# Shaping a nanobody against an Sm domain

The surface this nanobody covers is mostly beta strand, with a loop and a little helix alongside, and it mixes aromatic, aliphatic and charged side chains. It belongs to an Sm domain-containing protein from the Asgard group.

Target sequence: MSMSSIPVNSLRKALNKQVIIRLKDNVRYKGKLVSFDQNMNVWLRESTEIIEDEEVASYGDIFVRGNNILFVQVNIEDYPA

Starting nanobody: QVQLQESGGGSVQAGGSLKLSCAASGRTISGSAMGWFRQAPGQDREFVATIFADGYTVYADSVKGRFTISRDNAKNTGYLQMNSLKPEDTAVYYCAASRRDSIWSRRLIDYWGQGTQVTVSS

The two are predicted to dock like this:
């Protein structure tokens, strides 16, 4: 199991904001960050899967295991997806 | 394919306990996430609890501290111990399993059981 390289303070600042999570298999999910824990497990709300910069499927609430996260993009509300 | 069969539902008074079982057949689920959802009349299926292949567990806030999910991979069976039951816990409880072990979401569930009724009277 590997931990994400994302600083905890950056995730704390992203609570209740949109984030994009990239998994180690390069699948991406966009959603509102509801909570996370010390192992970087995360809850997202109103989530979608992203392929080639397009939202292609809606999954609602998802829980993502931290050991499969490659990285998390925060502050995406300041930039287009 | 995987078939899921719930058991252990029934009626209890508030404060009581029930233990649900979910037997899987067809293929082993030892490398898969499995869990429970519930549905009250007129509502969508609501997440209750999930256990991942490595034993990590996740609970809805409404059941934390009262419900415990577990699994016995040798028996290909999952369990939900429900303590301190409240009338609000009344619902049909569905066992669920996903081929994915990295993510859990109602919309990503590959296999659903038929459901077992839990009724908690005040």
């Amino acid at each position: 199991m590997s931990m994400s390289s994302i600083p905890v303070n950056s995730l704390r600042k992203a609570l209740n904001k949109q984030v994009i999570i990239r998994l180690k298999d390069n699948v991406r999910y966009k959603g509102k960050l509801v909570s996370f824990d010390q192992n970087m497990n995360v809850w997202l709300r109103e989530s979608t899967e992203i392929i080639e910069d397009e939202e292609v499927a809606s999954y609602g609430d998802i829980f993502v295991r931290g050991n499969n996260i490659l990285f998390v993009q925060v502050n995406i509300e300041d930039y287009p997806a | 394919q995987v078939q899921l069969q719930e058991s252990g539902g029934g009626s209890v008074q508030a404060g009581g306990s029930l233990k649900l079982s979910c037997a899987a057949s067809g293929r082993t689920i030892s490398g898969s996430a499995m869990g429970w959802f519930r549905q009250a009349p007129g509502q969508d299926r609501e997440f209750v609890a999930t256990i991942f292949a490595d034993g990590y567990t996740v609970y809805a806030d409404s059941v934390k501290g009262r419900f415990t999910i577990s699994r016995d991979n040798a028996k290909n069976t999952g369990y939900l111990q429900m303590n301190s039951l409240k009338p609000e816990d009344t619902a049909v409880y569905y066992c669920a399993a996903s081929r994915r072990d990295s993510i859990w979401s109602r919309r990503l569930i590959d296999y659903w059981g038929q459901g077992t009724q839990v009724t908690v009277s005040s």

Every structure and outcome here reflects a computational prediction rather than an experiment. Residues are numbered sequentially along each chain, not by an antibody scheme. Each candidate is built from and compared with the baseline, the best design so far.

## The CDR2 and CDR3 loops

Q: What would you anticipate from Tyr56Phe with Ile103Val in the binder?

A: A predicted improvement. In CDR2, losing the hydroxyl costs hydrogen bonds to target Asp37 and Asn41, but the ring still rests against Asn41, Phe63 and Arg65. In CDR3, the smaller valine keeps target Tyr29 and Val64 and adds Ile62, which binder Leu108 now reaches too. The loop may sit more snugly, though neither change can claim the credit alone. Both enter the baseline.

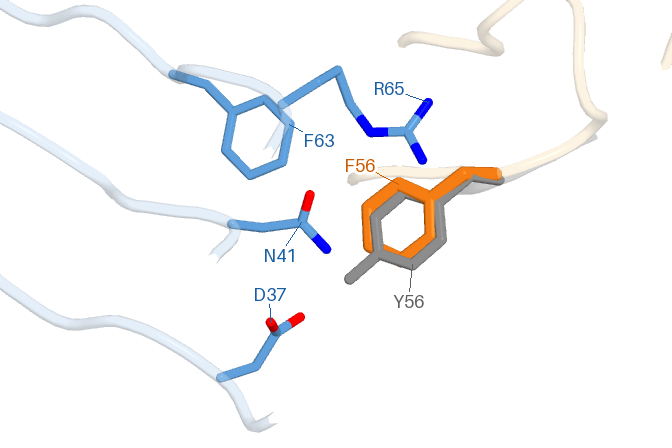
Tyr56Phe, with the old side chain in gray, the new one in orange and target Asp37, Asn41, Phe63 and Arg65 in blue. These views use one predicted model apiece and draw its polar contacts as dashes; some don't hold up in repeat predictions, and the text doesn't count them.

Q: Does Val58Ile with Leu108Ala favor or disfavor binding?

A: It is predicted to do neither. Isoleucine in CDR2 meets the same target rings as valine, Trp43 and Phe63. Alanine in CDR3 keeps target Tyr59 but loses Ile62, while binder Arg100 gains a salt bridge to target Glu49. The baseline stands.

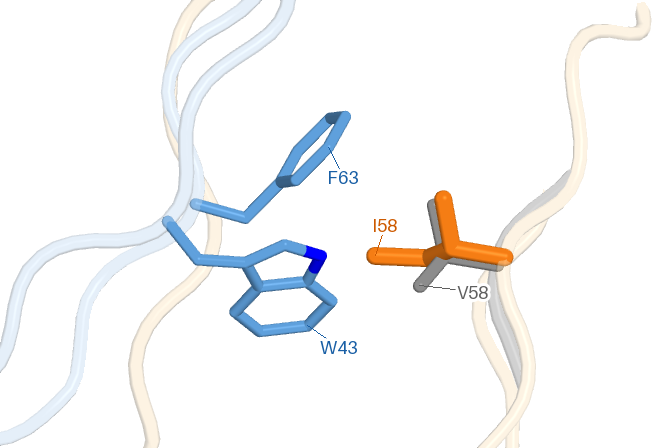
Val58Ile beside target Trp43 and Phe63.

Q: Is Thr57Ala likely to strengthen binding?

A: No, it is modelled as neutral. Neither side chain makes a lasting target contact from this CDR2 position, and threonine stays.

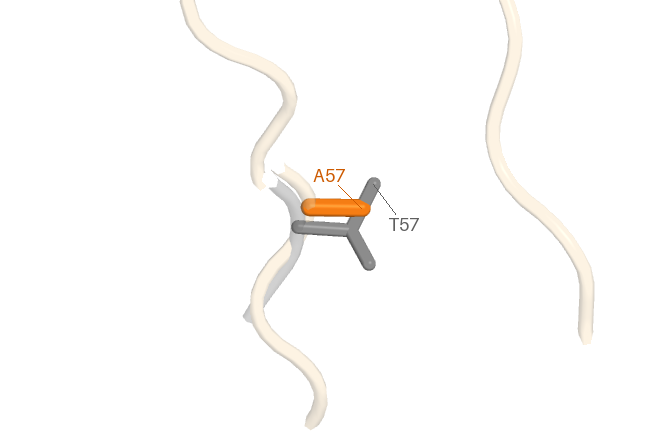
Thr57Ala, with no target residue near enough to draw.

## CDR3 along the target's strands

Q: What does Ser102Gly do to binding?

A: It leaves predicted binding about the same. Contact with target Asn68 goes, but the backbone hydrogen bond to target Arg65, which needs no side chain, survives. Serine stays.

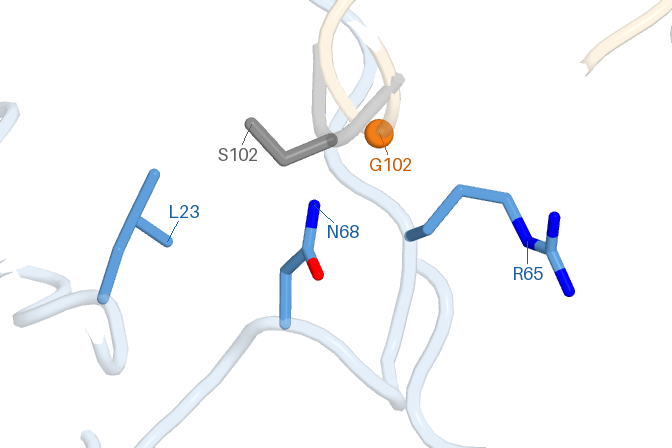
Ser102Gly near target Leu23, Arg65 and Asn68.

Q: If you tried Val103Met, what would you expect?

A: A computed decline. Methionine touches target Tyr29, Ile62 and Val64 just as valine does, so the contacts alone give no reason. Its longer, more flexible chain may fit this hydrophobic spot less comfortably.

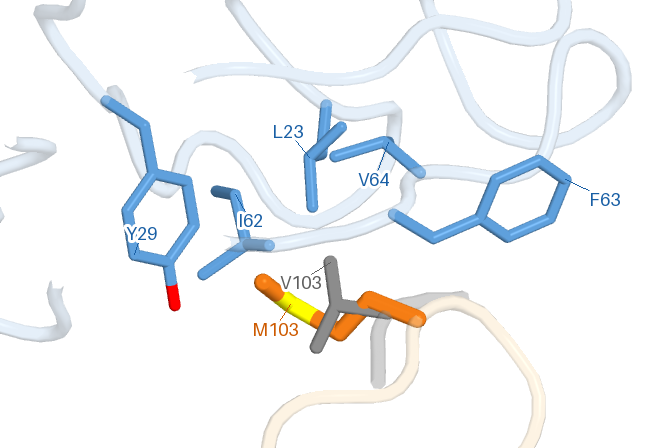
Val103Met among target Tyr29, Ile62 and Val64.

Q: Does Ser105Met work for or against binding?

A: Strongly against, in the prediction. Serine lies against target Ile62 and hydrogen-bonds to the backbone of Tyr59 and Asp61. With methionine, the binder cannot be placed reliably. A long side chain plausibly lacks room so close to the target's backbone.

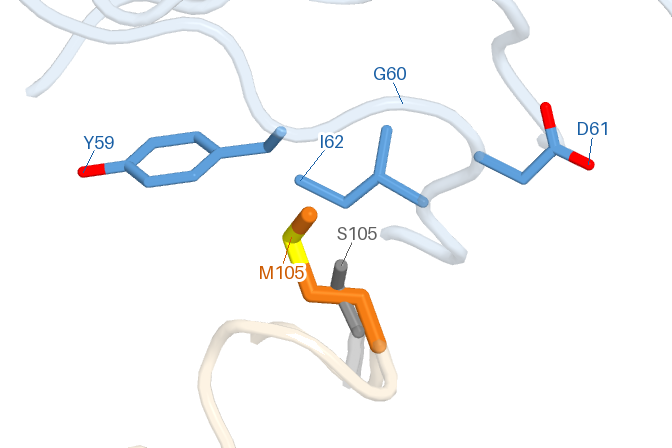
Ser105Met beside target Tyr59, Gly60, Asp61 and Ile62.

## CDR1 and CDR3

Q: Is Ser32Tyr likely to tighten binding?

A: Yes, predicted binding improves. Neither residue touches the target consistently from this CDR1 position, but binder Arg100 picks up a salt bridge to target Glu49. The effect may be indirect, and the bridge is an incomplete explanation, since it also appears in an earlier neutral candidate. Tyr32 joins the baseline.

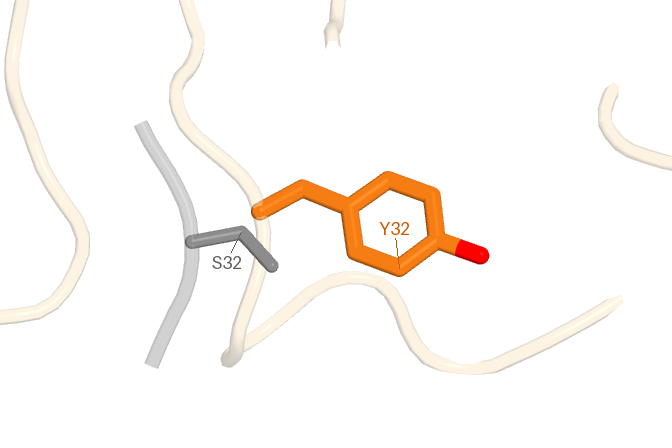
Ser32Tyr, with no target residue close enough to show.

Q: How does Val103Ala affect binding?

A: Modelled binding is essentially unchanged. Even alanine reaches target Tyr29, Ile62 and Val64, suggesting that this spot needs little bulk. Valine stays.

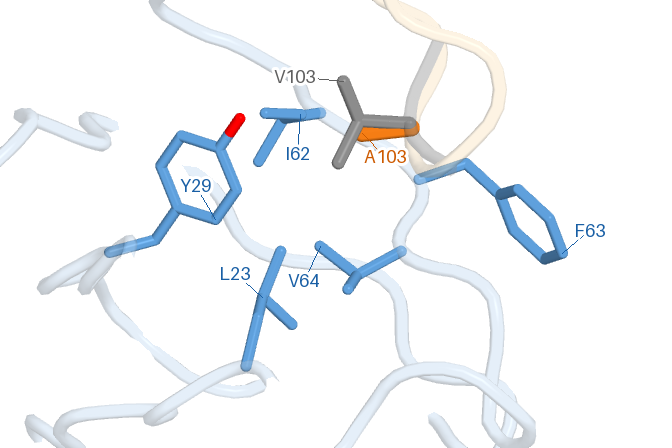
Val103Ala among target Tyr29, Ile62 and Val64.

## Around target Phe63 and Arg65

Q: What outcome would you anticipate for Phe52Ala?

A: A large predicted decline. The CDR2 ring lies against target Phe63 and Arg65, whereas alanine only grazes Arg65. Binder Leu108 also loses target Ile62, and a new salt bridge from binder Asp101 to target Arg65 does not compensate. The broad aromatic face probably supplies packing that a methyl group cannot.

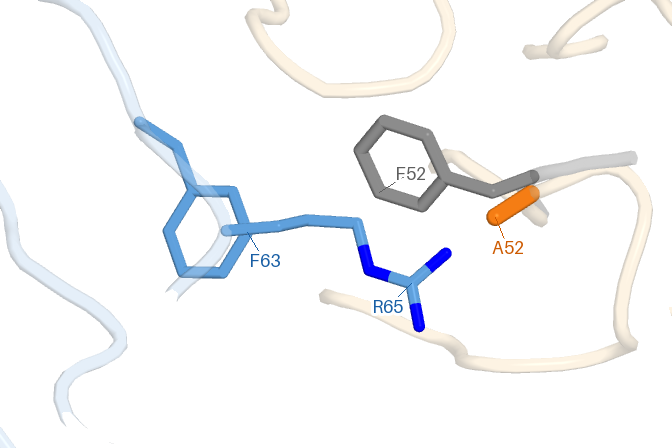
Phe52Ala beside target Phe63 and Arg65.

Q: Does Phe52Tyr with Ser105Asn favor or disfavor binding?

A: It sharply disfavors computed binding. Both positions keep their partners, and asparagine adds packing against target Tyr59. Elsewhere, binder Phe47 loses target Trp43 and binder Leu108 loses target Ile62. The extra bulk may shift the binder, but either change could be responsible.

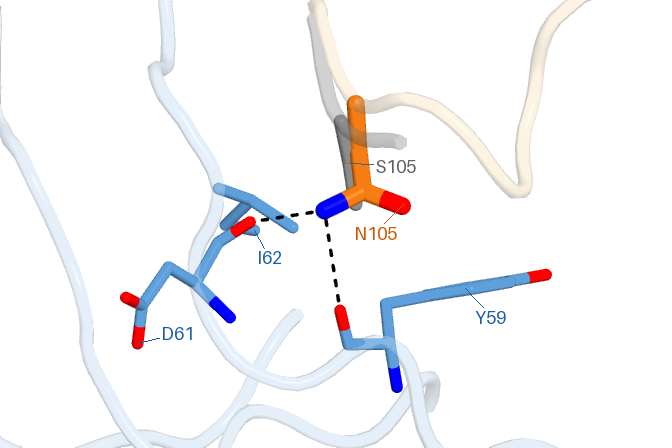
Ser105Asn beside target Tyr59, Asp61 and Ile62.

Q: Is Asp54Glu with Phe56Trp likely to strengthen binding?

A: No, it is expected to weaken it greatly. Glutamate preserves CDR2's salt bridge to target Arg65, and tryptophan spreads from target Phe63 and Arg65 onto Asn41 and Val64 as well. Yet binder Arg100 loses its links to target Tyr29 and Glu49. The larger pair may gain local contact by disturbing the fit farther away.

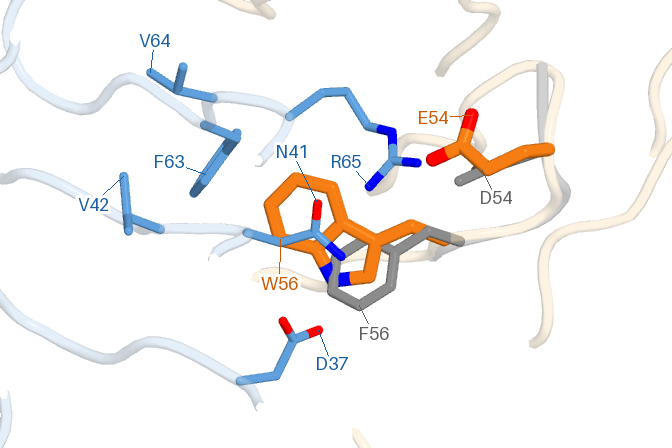
Asp54Glu and Phe56Trp near target Asn41, Phe63, Val64 and Arg65, with the old binder overlaid on the new pose.

## CDR3 and the patch at target Tyr29 and Tyr59

Q: What does Arg100Val with Leu108Ile do to binding?

A: It severely impairs predicted binding. Valine has neither the reach nor the charge to replace arginine's hydrogen bond to target Tyr29 and salt bridge to Glu49. Isoleucine keeps target Tyr59 but loses Ile62, and binder Val103 parts from target Tyr29. Both changes may contribute.

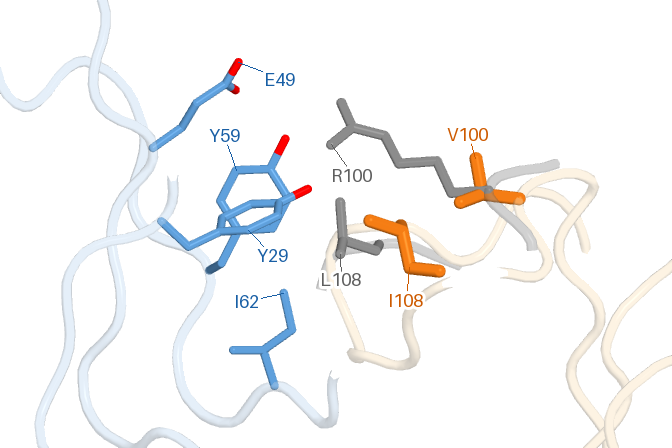
Arg100Val and Leu108Ile near target Tyr29, Glu49, Tyr59 and Ile62.

Q: If you paired Phe52Tyr with Ser105Asp, what would you expect?

A: A steep modelled decline. No reliable arrangement of the complex emerges, so new contacts cannot be read. Aspartate may be unwelcome as a negative charge against the target's backbone, though Phe52Tyr is shared with the asparagine candidate and could be at fault in both.

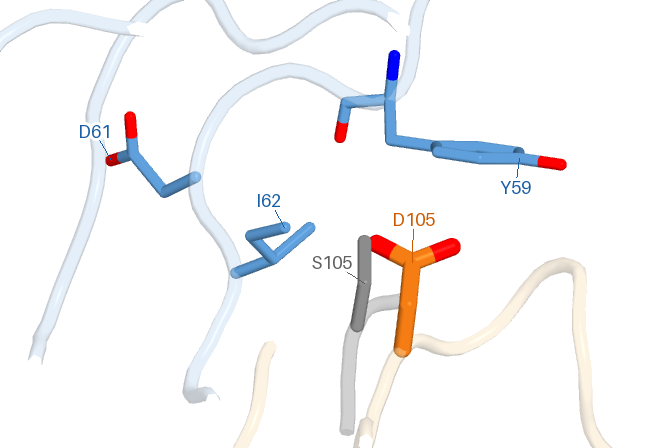
Ser105Asp beside target Tyr59, Asp61 and Ile62.

Q: Does Ser102Pro with Leu108Thr help or hinder binding?

A: It is predicted to hinder it greatly. Proline retains serine's contact with target Asn68 and the backbone bond to Arg65. Threonine loses target Ile62, and binder Arg100 loses its bridge to target Glu49. A stiffer loop, a more polar residue at position 108, or both could be the cause.

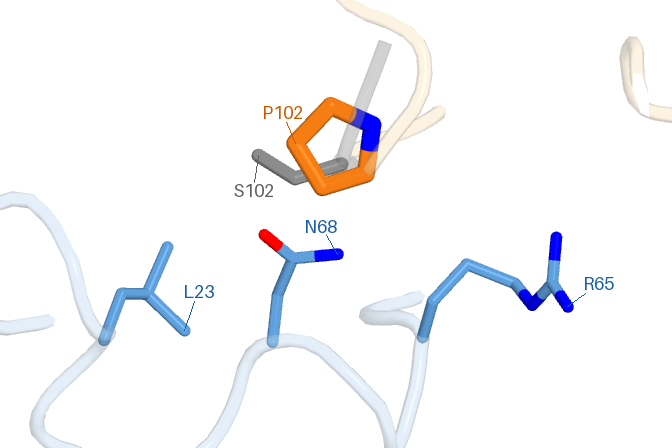
Ser102Pro near target Leu23, Arg65 and Asn68.

Q: Is Ser105Ala with Leu108Met likely to improve binding?

A: No, the prediction is neutral. Alanine gives up serine's hydrogen bonds but still touches target Ile62, while methionine keeps target Tyr59 and trades Ile62 for Tyr29. Small size may matter more than the hydroxyl at position 105. Neither change is kept.

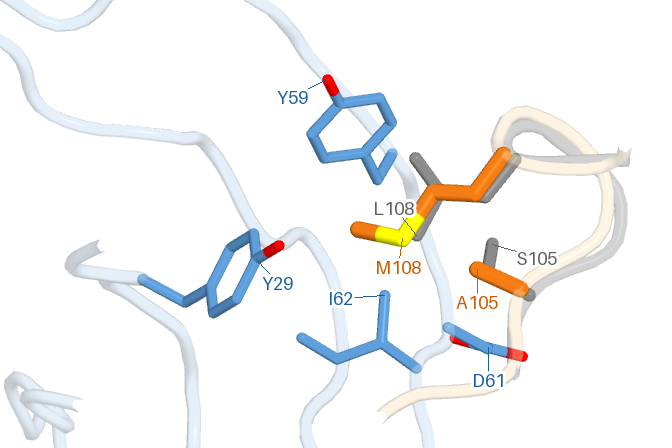
Ser105Ala and Leu108Met near target Tyr29, Tyr59, Asp61 and Ile62.

Q: How does Trp104Gln with Leu108Glu affect binding?

A: Computed binding falls steeply. Glutamine keeps the backbone hydrogen bond to target Phe63. Glutamate swaps leucine's packing for a hydrogen bond to target Tyr29 and sits near the like-charged Glu49, while binder Arg100 leaves both of those residues for target Asp25. Repulsion is a plausible cause, though losing tryptophan's bulk could also unsettle the loop.

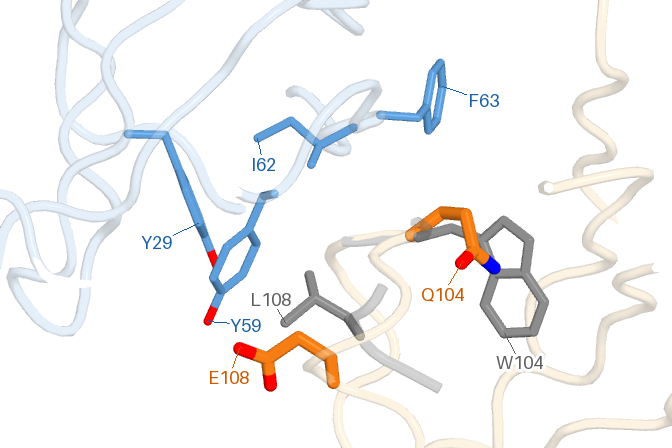
Trp104Gln and Leu108Glu near target Tyr29, Tyr59, Ile62 and Phe63.

Q: What would you anticipate from Leu108Tyr alone?

A: A large predicted decline. Tyrosine keeps target Tyr59, loses Ile62, and both touches and hydrogen-bonds to Tyr29. Since the neutral alanine and methionine candidates also lose Ile62, the contacts do not explain the drop. The rigid ring may be hard to accommodate.

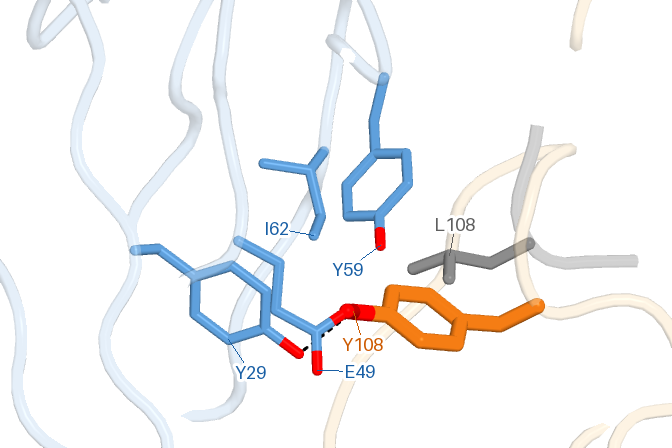
Leu108Tyr among target Tyr29, Glu49, Tyr59 and Ile62.

## Across the strands from target Trp43 to Val64

Q: Does Val58Tyr with Ser105Gly favor or disfavor binding?

A: It favors modelled binding. Tyrosine keeps valine's contacts with target Trp43 and Phe63 and adds a hydrogen bond to Trp43, although binder Phe47 loses that residue. Glycine drops serine's hydrogen bonds and only brushes target Asp61 and Ile62, while binder Arg100 gains a hydrogen bond to target Tyr59. The new bonds may outweigh the losses, but the two changes cannot be judged separately. Both enter the baseline.

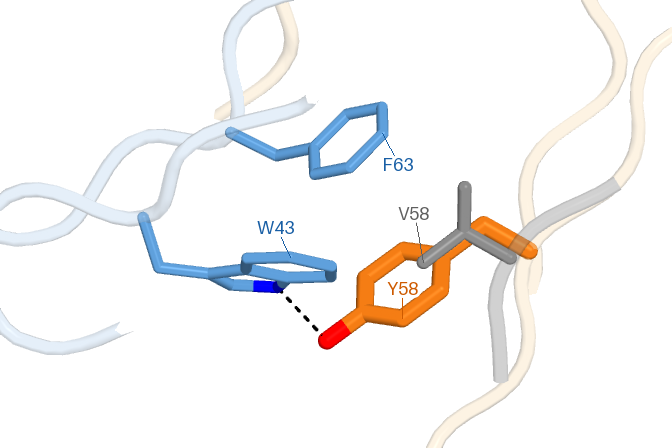
Val58Tyr beside target Trp43 and Phe63.

Q: Is Ser102Leu with Val103Ile likely to strengthen binding?

A: No, it is predicted to weaken it. Leucine keeps serine's contacts and adds packing against target Arg65. Isoleucine touches target Tyr29 and Val64 but misses Ile62, as in the starting design. That fits a preference for smaller residues at position 103, without clearing the leucine. The baseline stands.

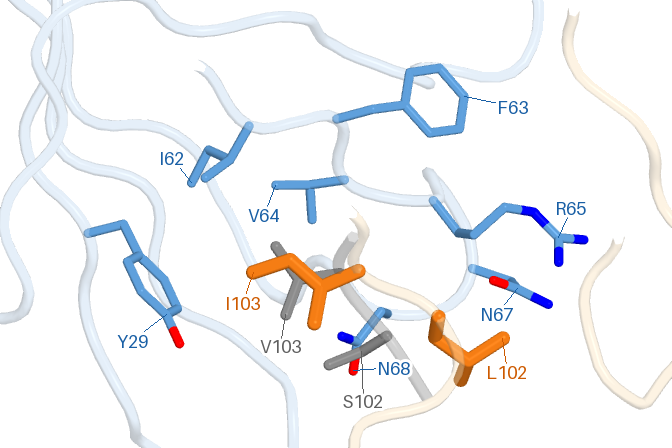
Ser102Leu and Val103Ile near target Tyr29, Ile62, Val64, Arg65 and Asn68.

## The whole interface

The best design carries Ser32Tyr, Tyr56Phe, Val58Tyr, Ile103Val and Ser105Gly. Its predicted binding is far better than the starting nanobody's, and its interface is modelled with confidence.

Final nanobody: QVQLQESGGGSVQAGGSLKLSCAASGRTISGYAMGWFRQAPGQDREFVATIFADGFTYYADSVKGRFTISRDNAKNTGYLQMNSLKPEDTAVYYCAASRRDSVWGRRLIDYWGQGTQVTVSS

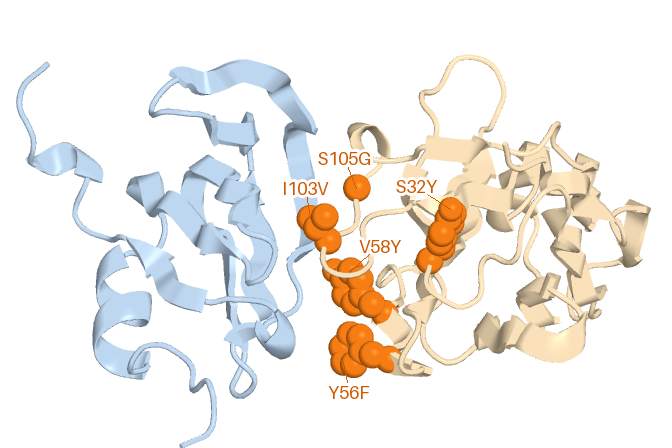
The final complex, with the target in pale blue, the binder in pale orange and side chains that differ from the start as orange spheres.

The predictions favor an aromatic CDR2 over target Trp43, Phe63 and Arg65. That means phenylalanine at binder positions 52 and 56 and tyrosine at 58, with Asp54 countering the arginine's charge. Only at 52 is the ring's value tested alone. In CDR1, they favor Tyr32 despite its lack of steady contact.

In CDR3, they favor Arg100 reaching target Tyr29, Glu49 and Tyr59, and backbone pairing from binder Ser102 and Trp104 to target Arg65 and Phe63. Binder position 103 suits a small hydrophobic residue, valine or alanine, and 105 suits glycine, alanine or serine. Leucine fits at 108, where alanine and methionine are tolerated in paired changes.

The predictions argue most directly against stripping the binder's ring at 52, placing methionine at 103 or 105, and putting tyrosine at 108. With less certainty, because the changes come in pairs, they also discourage removing Arg100, enlarging 54 and 56 together, and bringing negative charge to 105 or 108.